# Reshaping a two-helix minibinder against a Streptomyces protein

Target sequence: MAIPGFDIAGFLAERGRPASVAAVTRGGRPALATMWYAFWEEKFWFHTTSRKPIESPFLVAAGQGGDISVMVASFAPPDDVRQLRATGPAQLEPADIGRVRSLYLRYVDGWSELWEQQASSPDYRLWSMTPERGMAVAYPELRGAAEYRWSQLEDIRDFMSVSG

Starting binder: MSELQKEIKKAYELFVKVLKKLLKKSKKNGDSPEETERKVRKLIKDYRDMVFQAYMQRDDSDD

This is the structural model for those sequences.
């Protein structure tokens, strides 16, 4: 009997799991943060404050097309040990309050004026990362893991069509 | 004042603004005390989630 595959699309669709996100600062140093995300249109989507005087290294990268790394992981052995890591160029996205609302609703219960104000604030920017390369792995019972790797964006579609 | 402290202060100011609007609207709607309390509790939870989101996004490498 074949070992069941890792349902990558299902994993990324699960609500309430934030991403770890990494960028390189203007000074060439690593930056790491935790963010709410959504995976749509073969991209990781984020909504981040652009408050001054210190610019977000993630928004700097998005403005320059720089690489961002993303990791989404669960760790509840033995039953739930899953991880996806991806890297690729980031880009600023046009303002889209409906998309921001959908992103926030992956984490919060119901919409309110407080979220409406943040979602429509000019101090926040919608941006995304195209996962040109990465890996995803699941370790059911910490053995016999399903592992997928890609080095081309189009290859991710093969993984996203696999049901687990 | 750190960037995190500034962001939390702005979130608080927004919370107070929205709370005042909520209370005015609740009175205009004739909400029961229980209904008003439910709406306020939801707003407080949203405020806490917003503060937590700001904390999670913190990146100390650019200080």
């Amino acid at each position: 009997m074949a070992i069941p595959g890792f349902d990558i699309a299902g994993f990324l669709a699960e609500r309430g799991r934030p991403a770890s996100v990494a960028a390189v600062t203007r000074g060439g140093r690593p930056a790491l943060a935790t963010m709410w995300y959504a995976f749509w249109e073969e991209k990781f989507w984020f909504h981040t404050t652009s408050r001054k005087p210190i610019e977000s290294p993630f928004l700097v990268a998005a403005g320059q097309g720089g690489d961002i790394s993303v990791m989404v992981a669960s760790f509840a052995p033995p039953d739930d040990v899953r991880q996806l890591r991806a890297t690729g160029p980031a880009q600023l996205e046009p303002a889209d309050i409906g998309r921001v609302r959908s992103l926030y609703l992956r984490y919060v219960d119901g919409w309110s004026e407080l979220w409406e104000q943040q979602a429509s604030s000019p101090d926040y920017r919608l941006w995304s990362m195209t996962p040109e390369r990465g890996m995803a792995v699941a370790y059911p019972e910490l053995r016999g893991a399903a592992e997928y790797r890609w080095s081309q964006l189009e290859d991710i579609r093969d993984f996203m069509s696999v049901s687990g | 004042m750190s960037e995190l402290q500034k962001e939390i202060k702005k979130a608080y100011e927004l919370f107070v603004k929205v709370l005042k609007k909520l209370l005015k609207k609740s009175k205009k709607n004739g909400d029961s005390p229980e209904e008003t309390e439910r709406k306020v509790r939801k707003l407080i939870k949203d405020y806490r989630d917003m503060v937590f989101q700001a904390y999670m996004q913190r990146d100390d490498s650019d200080d």

The target is a pyridoxamine 5'-phosphate oxidase putative domain-containing protein from an unclassified Streptomyces. Its site includes a helix bearing Glu113, Leu114, Trp115 and Gln118, and a strand running through Thr34 toward Trp36. The 63-residue binder meets it with two helices and a tail.

All structures and outcomes here are computational predictions, with no laboratory measurements behind them. Each candidate is made from, and compared with, the best design so far, called the reference.

## Tyrosine in place of Lys42, serine in place of Asp46

Does removing two charges from the second helix help? The prediction is essentially unchanged, and neither change is kept. Tyr42 retains lysine's hydrogen bond to the backbone of target Gly110, though not Asp109. Ser46 still rests against target Trp115 but loses aspartate's hydrogen bonds to it and Ser112.

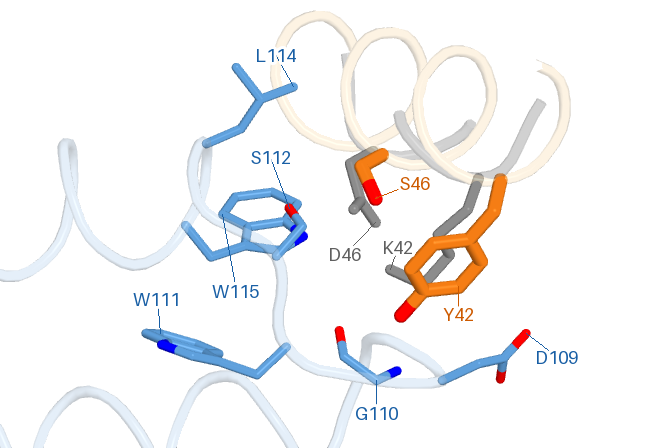
Tyrosine and serine replace Lys42 and Asp46 near target Gly110 and Trp115, with old side chains gray, new ones orange and target residues blue. In every panel, a dashed line is a polar contact in that particular model; the description keeps to bonds found in a majority of the models.

## Leucine in place of Asp49, phenylalanine in place of Met56

What does a more hydrophobic second helix do? It ties with the reference, which stays. Leu49 extends the old contact with target Trp115 to Trp36 and Val108, without evident benefit. Phe56 reproduces methionine's contacts with target Thr34 and Trp36.

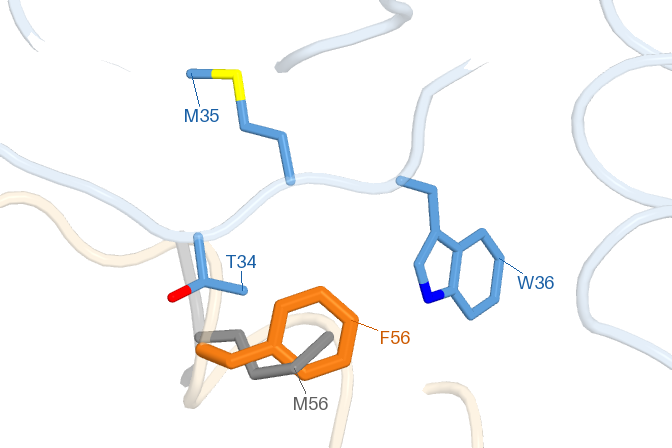
Phenylalanine replaces Met56 beside target Thr34 and Trp36.

## Methionine in place of Glu7, tyrosine in place of Asp46, glutamine in place of Asp59

Can both helices and the tail each spare an acid? This candidate comes out behind in the prediction and is dropped. The original residues hydrogen-bond to target Tyr124, Ser112 and Trp115 and touch its Ala31. The altered binder cannot be placed reliably, so the cause remains open.

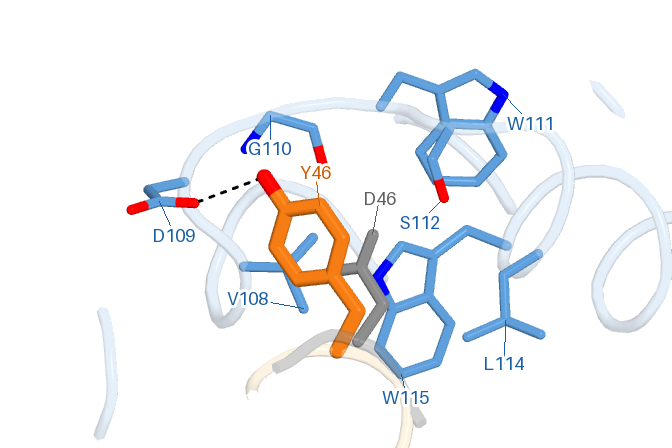
Tyrosine replaces Asp46 near target Ser112 and Trp115.

## Glutamate in place of Ser61

Does another acid suit the tail? It makes little predicted difference, and serine stays. A hydrogen bond to the backbone of target Pro30 gives way to a glancing contact with target Arg51, short of a salt bridge.

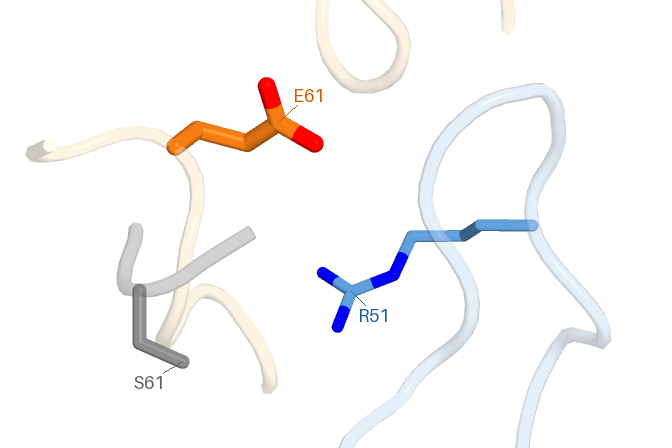
Glutamate replaces Ser61 near target Arg51, with the old binder overlaid on the new pose.

## Methionine in place of Lys10, alanine in place of Met56

What if the first helix loses a charge and the second loses bulk? The pair is predicted to destabilize the complex and is discarded. In the reference, Lys10 grazes target Asp123, while Met56 lies against target Thr34 and Trp36. Alanine may be too small for that surface, but there is no dependable new structure, and either change could be responsible.

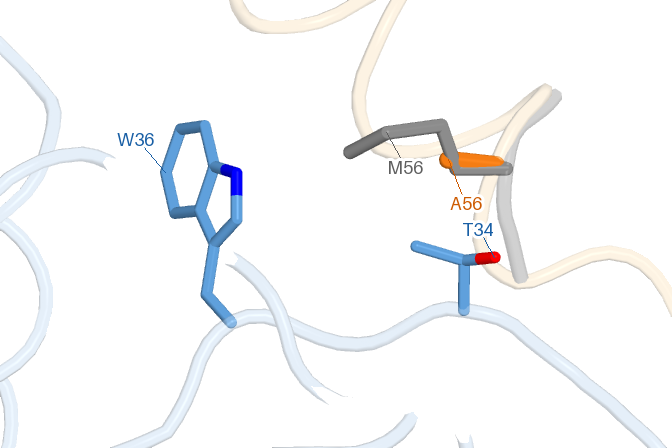
Alanine replaces Met56 beside target Thr34 and Trp36.

## Aspartate in place of Glu7, glutamine in place of Met50

How do a shorter acid and a polar mid-helix residue fare? They come out level in the prediction and are not retained. Asp7 loses the hydrogen bond to target Tyr124. Gln50 preserves methionine's packing against target Leu114 and Trp115, and its new hydrogen bonds to Gln118 and the Leu114 backbone may compensate.

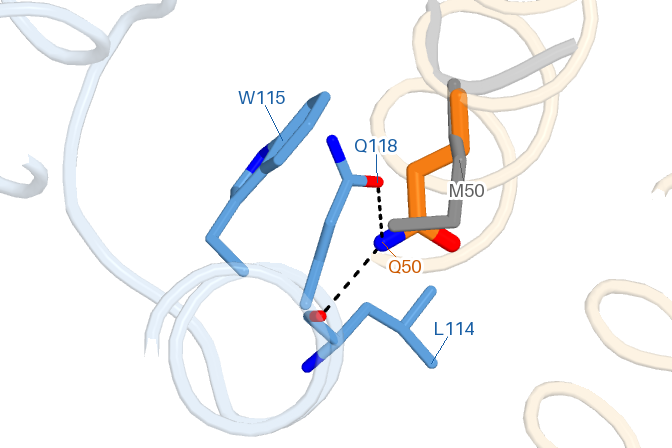
Glutamine replaces Met50 among target Leu114, Trp115 and Gln118.

## Serine in place of Glu7, leucine in place of Met56

Does shortening a side chain on each helix matter? The prediction hardly moves, so the reference stands. Ser7 gives up the bond to target Tyr124. Leu56 loses contact with target Trp36 but keeps the packing and backbone hydrogen bond at target Thr34, which may be enough.

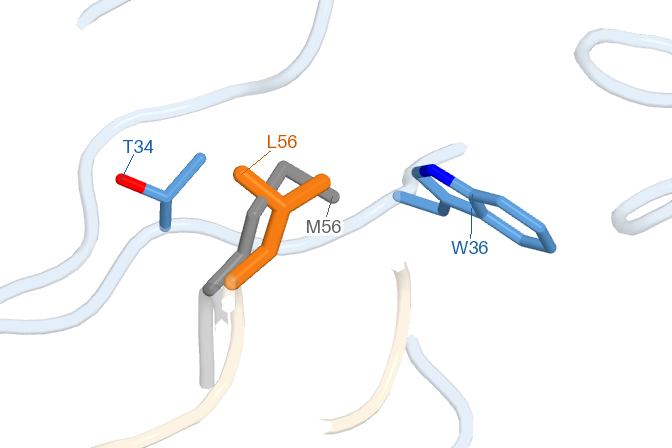
Leucine replaces Met56 near target Thr34 and Trp36.

## Proline in place of Asp46, lysine in place of Gln53

What do a proline and a positive charge bring to the second helix? They are predicted to stabilize the complex, making this the new reference. Pro46 trades aspartate's hydrogen bonds for packing across target Ser112, Leu114 and Trp115. Lys53 keeps glutamine's contact with target Trp36 and bond to Gln118, and also reaches Tyr104 and Trp115. Its long hydrocarbon stem plausibly suits those aromatic rings, though neither change is tested alone.

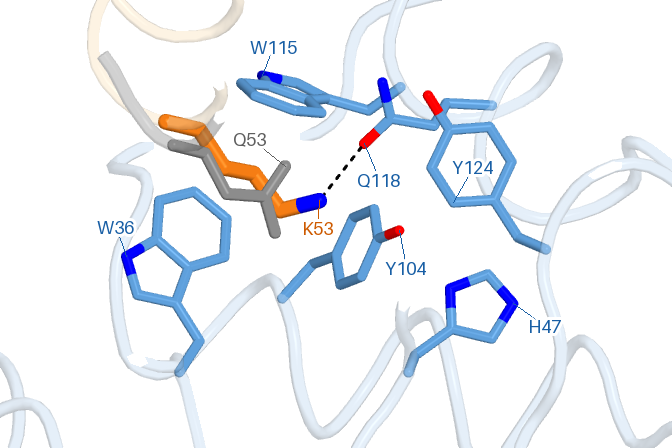
Lysine replaces Gln53 among target Trp36, Tyr104, Trp115 and Gln118.

## Aspartate in place of Pro46, asparagine in place of Gln57, histidine in place of Arg58

What follows from restoring aspartate and altering the junction of helix and tail? The candidate comes out ahead in the prediction, and all three changes carry forward. Asp46 regains its hydrogen bonds to target Ser112 and Trp115. Where Gln57 only skims the target, Asn57 hydrogen-bonds to the backbone of target Thr34, a natural partner for a short amide. His58, like arginine, just brushes target Leu32 and Ala33. Lys53 also gains a bond to the backbone of target His47, so the gain has several possible sources.

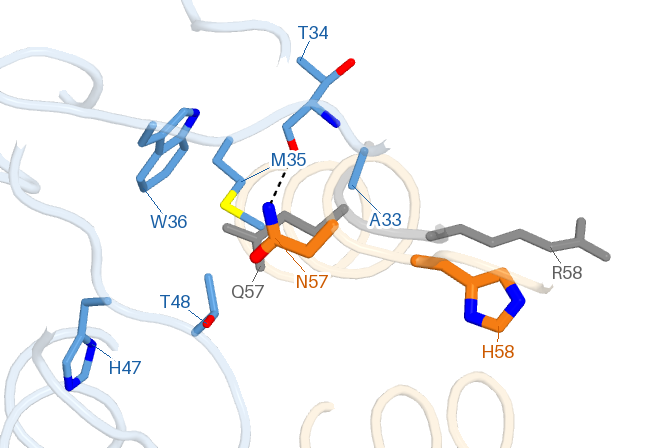
Asparagine and histidine replace Gln57 and Arg58 near target Ala33 and Thr34.

## Tryptophan in place of Lys53, glutamine in place of Ser61

Is a large ring on the second helix useful alongside a longer tail residue? The pair falls behind in the prediction and is dropped. Trp53 touches more aromatic residues, and Gln61 adds a bond to the backbone of target Leu32. However, lysine's hydrogen bonds to target His47 and Gln118 disappear, as do those from Asp46 to target Trp115 and Met56 to target Thr34. The ring may be displacing its neighbors.

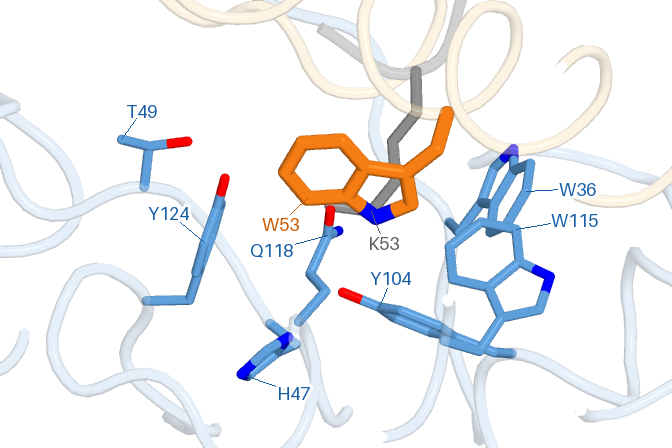
Tryptophan replaces Lys53 among target Trp36, His47, Tyr104 and Gln118.

## Leucine in place of Ile8

Does different branching on the first helix matter? The predicted result is a draw, and isoleucine stays. Neither residue consistently touches the target, and a new salt bridge from Lys45 to target Asp109 brings no clear advantage.

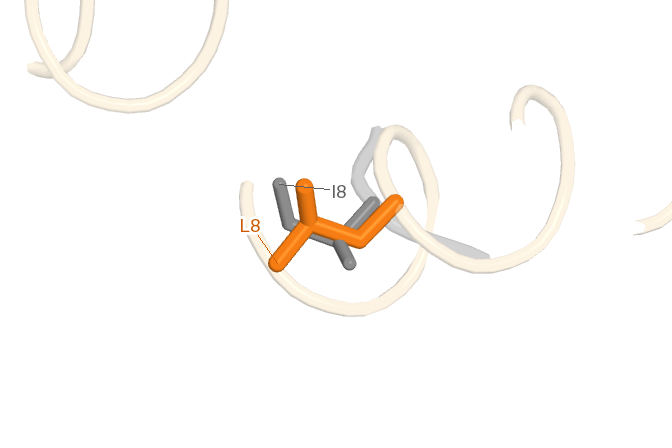
Leucine replaces Ile8, with no target residue close enough to show.

## Phenylalanine in place of Glu3, glycine in place of Leu14

What if the first helix gains a ring and loses a side chain? The prediction stays about level, leaving the reference in place. Phe3 leans on target Arg51 as glutamate does. Gly14 gives up most of leucine's contact with target Leu114 and Gln117, and the contacts do not explain why this is tolerated.

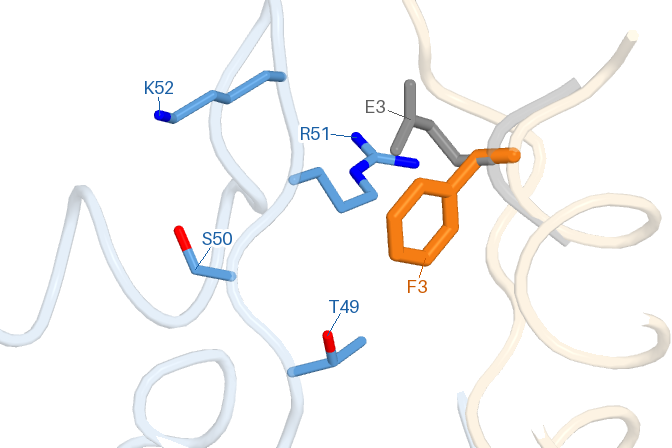
Phenylalanine replaces Glu3 near target Arg51 and Lys52.

## Isoleucine in place of Val18, glycine in place of Tyr47

Does adding bulk to one helix while trimming the other help? The changes are predicted to be neutral and are not kept. Ile18 covers target Glu113 and Leu114 just as valine does, while position 47 only grazes that leucine with or without its ring.

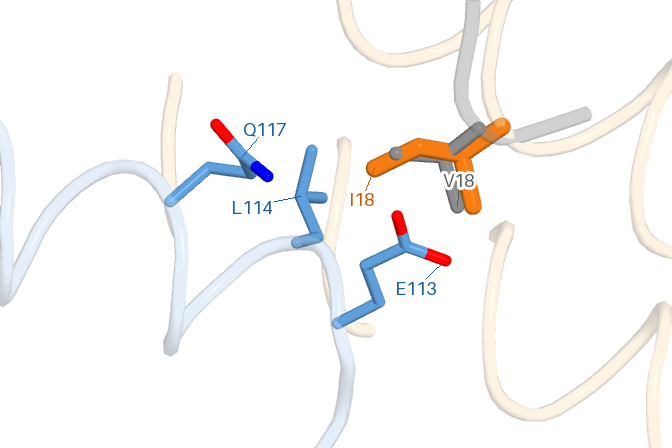
Isoleucine replaces Val18 beside target Glu113 and Leu114.

## Arginine in place of Lys21

Does the first helix prefer a different positive group? The two are about even in the prediction, so lysine remains. Both form a salt bridge with target Glu113, suggesting that either source of charge serves.

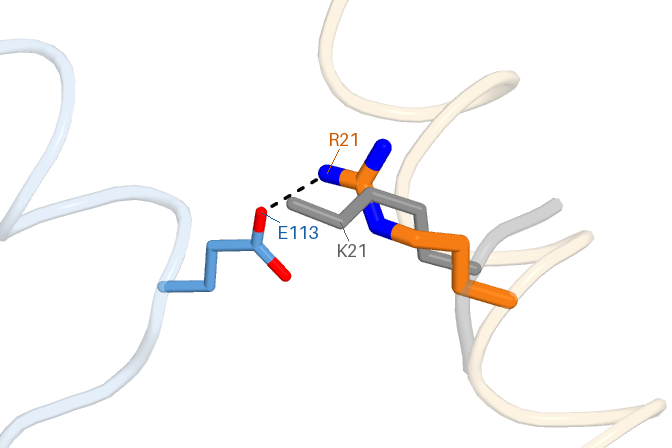
Arginine replaces Lys21 opposite target Glu113.

## Arginine in place of Tyr55

What does exchanging a ring for a charge do late in the second helix? It is predicted to stabilize the complex and joins the reference. Neither residue has a lasting contact with the target, so the interface offers no explanation, although this change alone accounts for the gain.

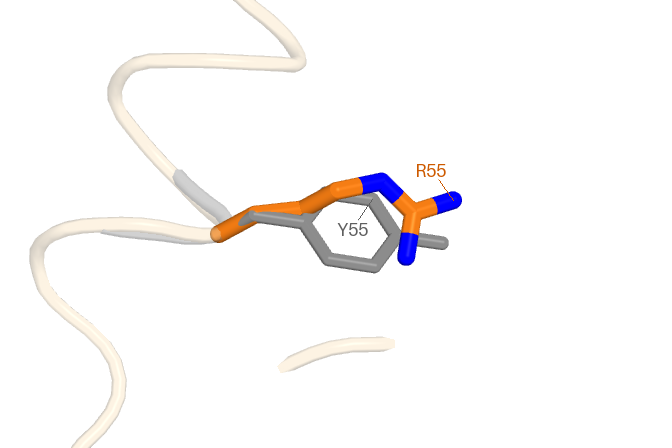
Arginine replaces Tyr55, with no target residue near enough to draw.

## Asparagine in place of Glu3, isoleucine in place of Ala11

How does the first helix respond to less charge and more bulk? This candidate comes out ahead in the prediction and becomes the reference. Asn3 maintains the contact with target Arg51. Ile11 lightly touches target Gln118 and Tyr124, where alanine has no regular partner. It may fill spare space, but the two contributions cannot be separated.

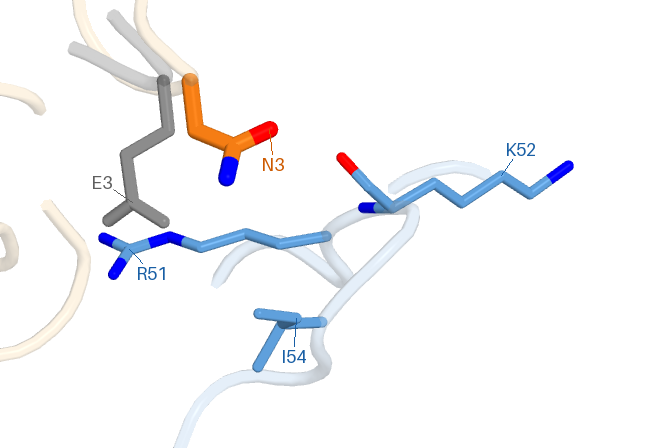
Asparagine replaces Glu3 near target Arg51, Lys52 and Ile54.

## Glutamine in place of Glu7, tryptophan in place of Lys53, leucine in place of Asn57

Would a less polar interface serve? The candidate comes out far behind in the prediction and is discarded. Gln7 still bonds to target Tyr124, but Trp53 keeps only target Trp36 among lysine's partners. Leu57 lies against target Thr34, Met35 and Trp36 without asparagine's hydrogen bonds, and binder Asp46 and Asp49 lose hold of target Trp115. Hydrophobic contact seems a poor substitute for this polar network.

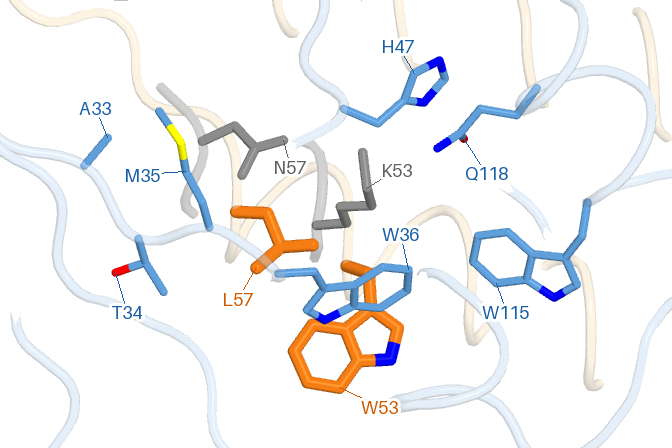
Leucine and tryptophan replace Asn57 and Lys53 near target Thr34, Trp36 and His47.

## Tyrosine in place of Asp46, arginine in place of Tyr47

What happens when these neighbors on the second helix change together? The prediction is much the same, and the reference holds. Tyr46 stays against target Trp115 and exchanges aspartate's hydrogen bonds for ones to Asp109 and the Gly110 backbone. Arg47, like tyrosine, scarcely reaches target Leu114. Lys53 loses its bond to target Gln118 while Lys45 pairs with target Asp109, so gains and losses may cancel.

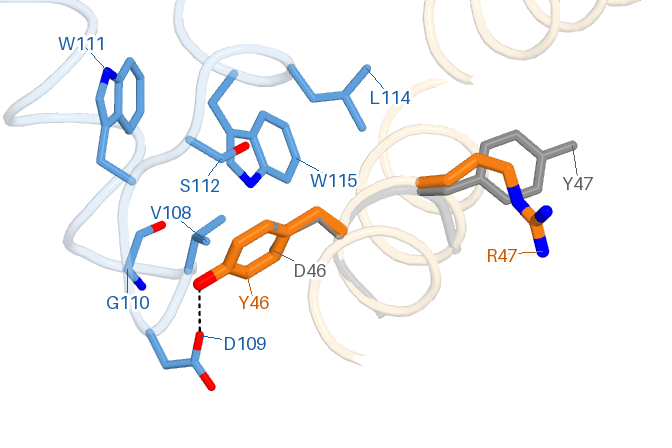
Tyrosine and arginine replace Asp46 and Tyr47 near target Asp109, Gly110 and Trp115.

## The changes together

The best design is the candidate that introduces Asn3 and Ile11, inheriting Lys53, Arg55, Asn57 and His58. It comes out far ahead of the start in the prediction, with a confidently modelled interface.

Final binder: MSNLQKEIKKIYELFVKVLKKLLKKSKKNGDSPEETERKVRKLIKDYRDMVFKARMNHDDSDD

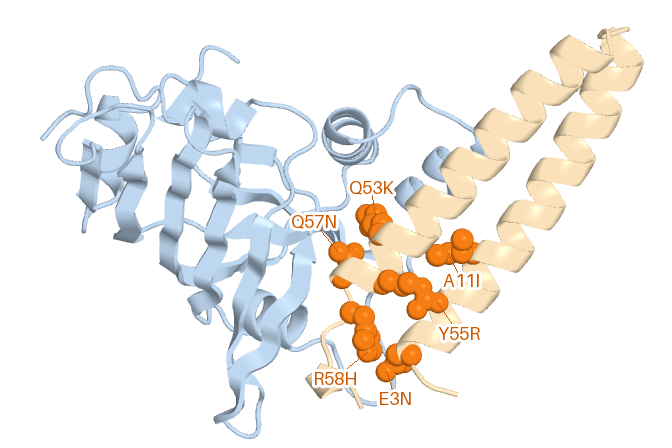
The final complex shows the target in pale blue, the binder in pale orange and side chains that differ from the start as orange spheres.

## What this target wants

The predictions favor a second helix that combines packing with hydrogen bonds to the target's backbone. At binder position 53, that means a slender lysine, lying against target Trp36 and Tyr104 while bonding to target His47 and Gln118. At 57, it means a short amide beside target Thr34. Position 56 accepts methionine, leucine or phenylalanine.

Around target Leu114 and Trp115, the predictions allow more freedom: methionine or glutamine at binder position 50, aspartate or leucine at 49, and several side chains at 46. On the first helix, lysine or arginine at 21 pairs with target Glu113. Arg55 is favored despite lacking steady contact, as is Asn3 together with Ile11.

The predictions argue against tryptophan at 53, leucine at 57, alanine at 56 and removing the acids at 7, 46 and 59 together, though each warning comes from combined changes. Overall, they favor preserving the hydrogen bonds around target Thr34 and His47 over adding hydrophobic bulk.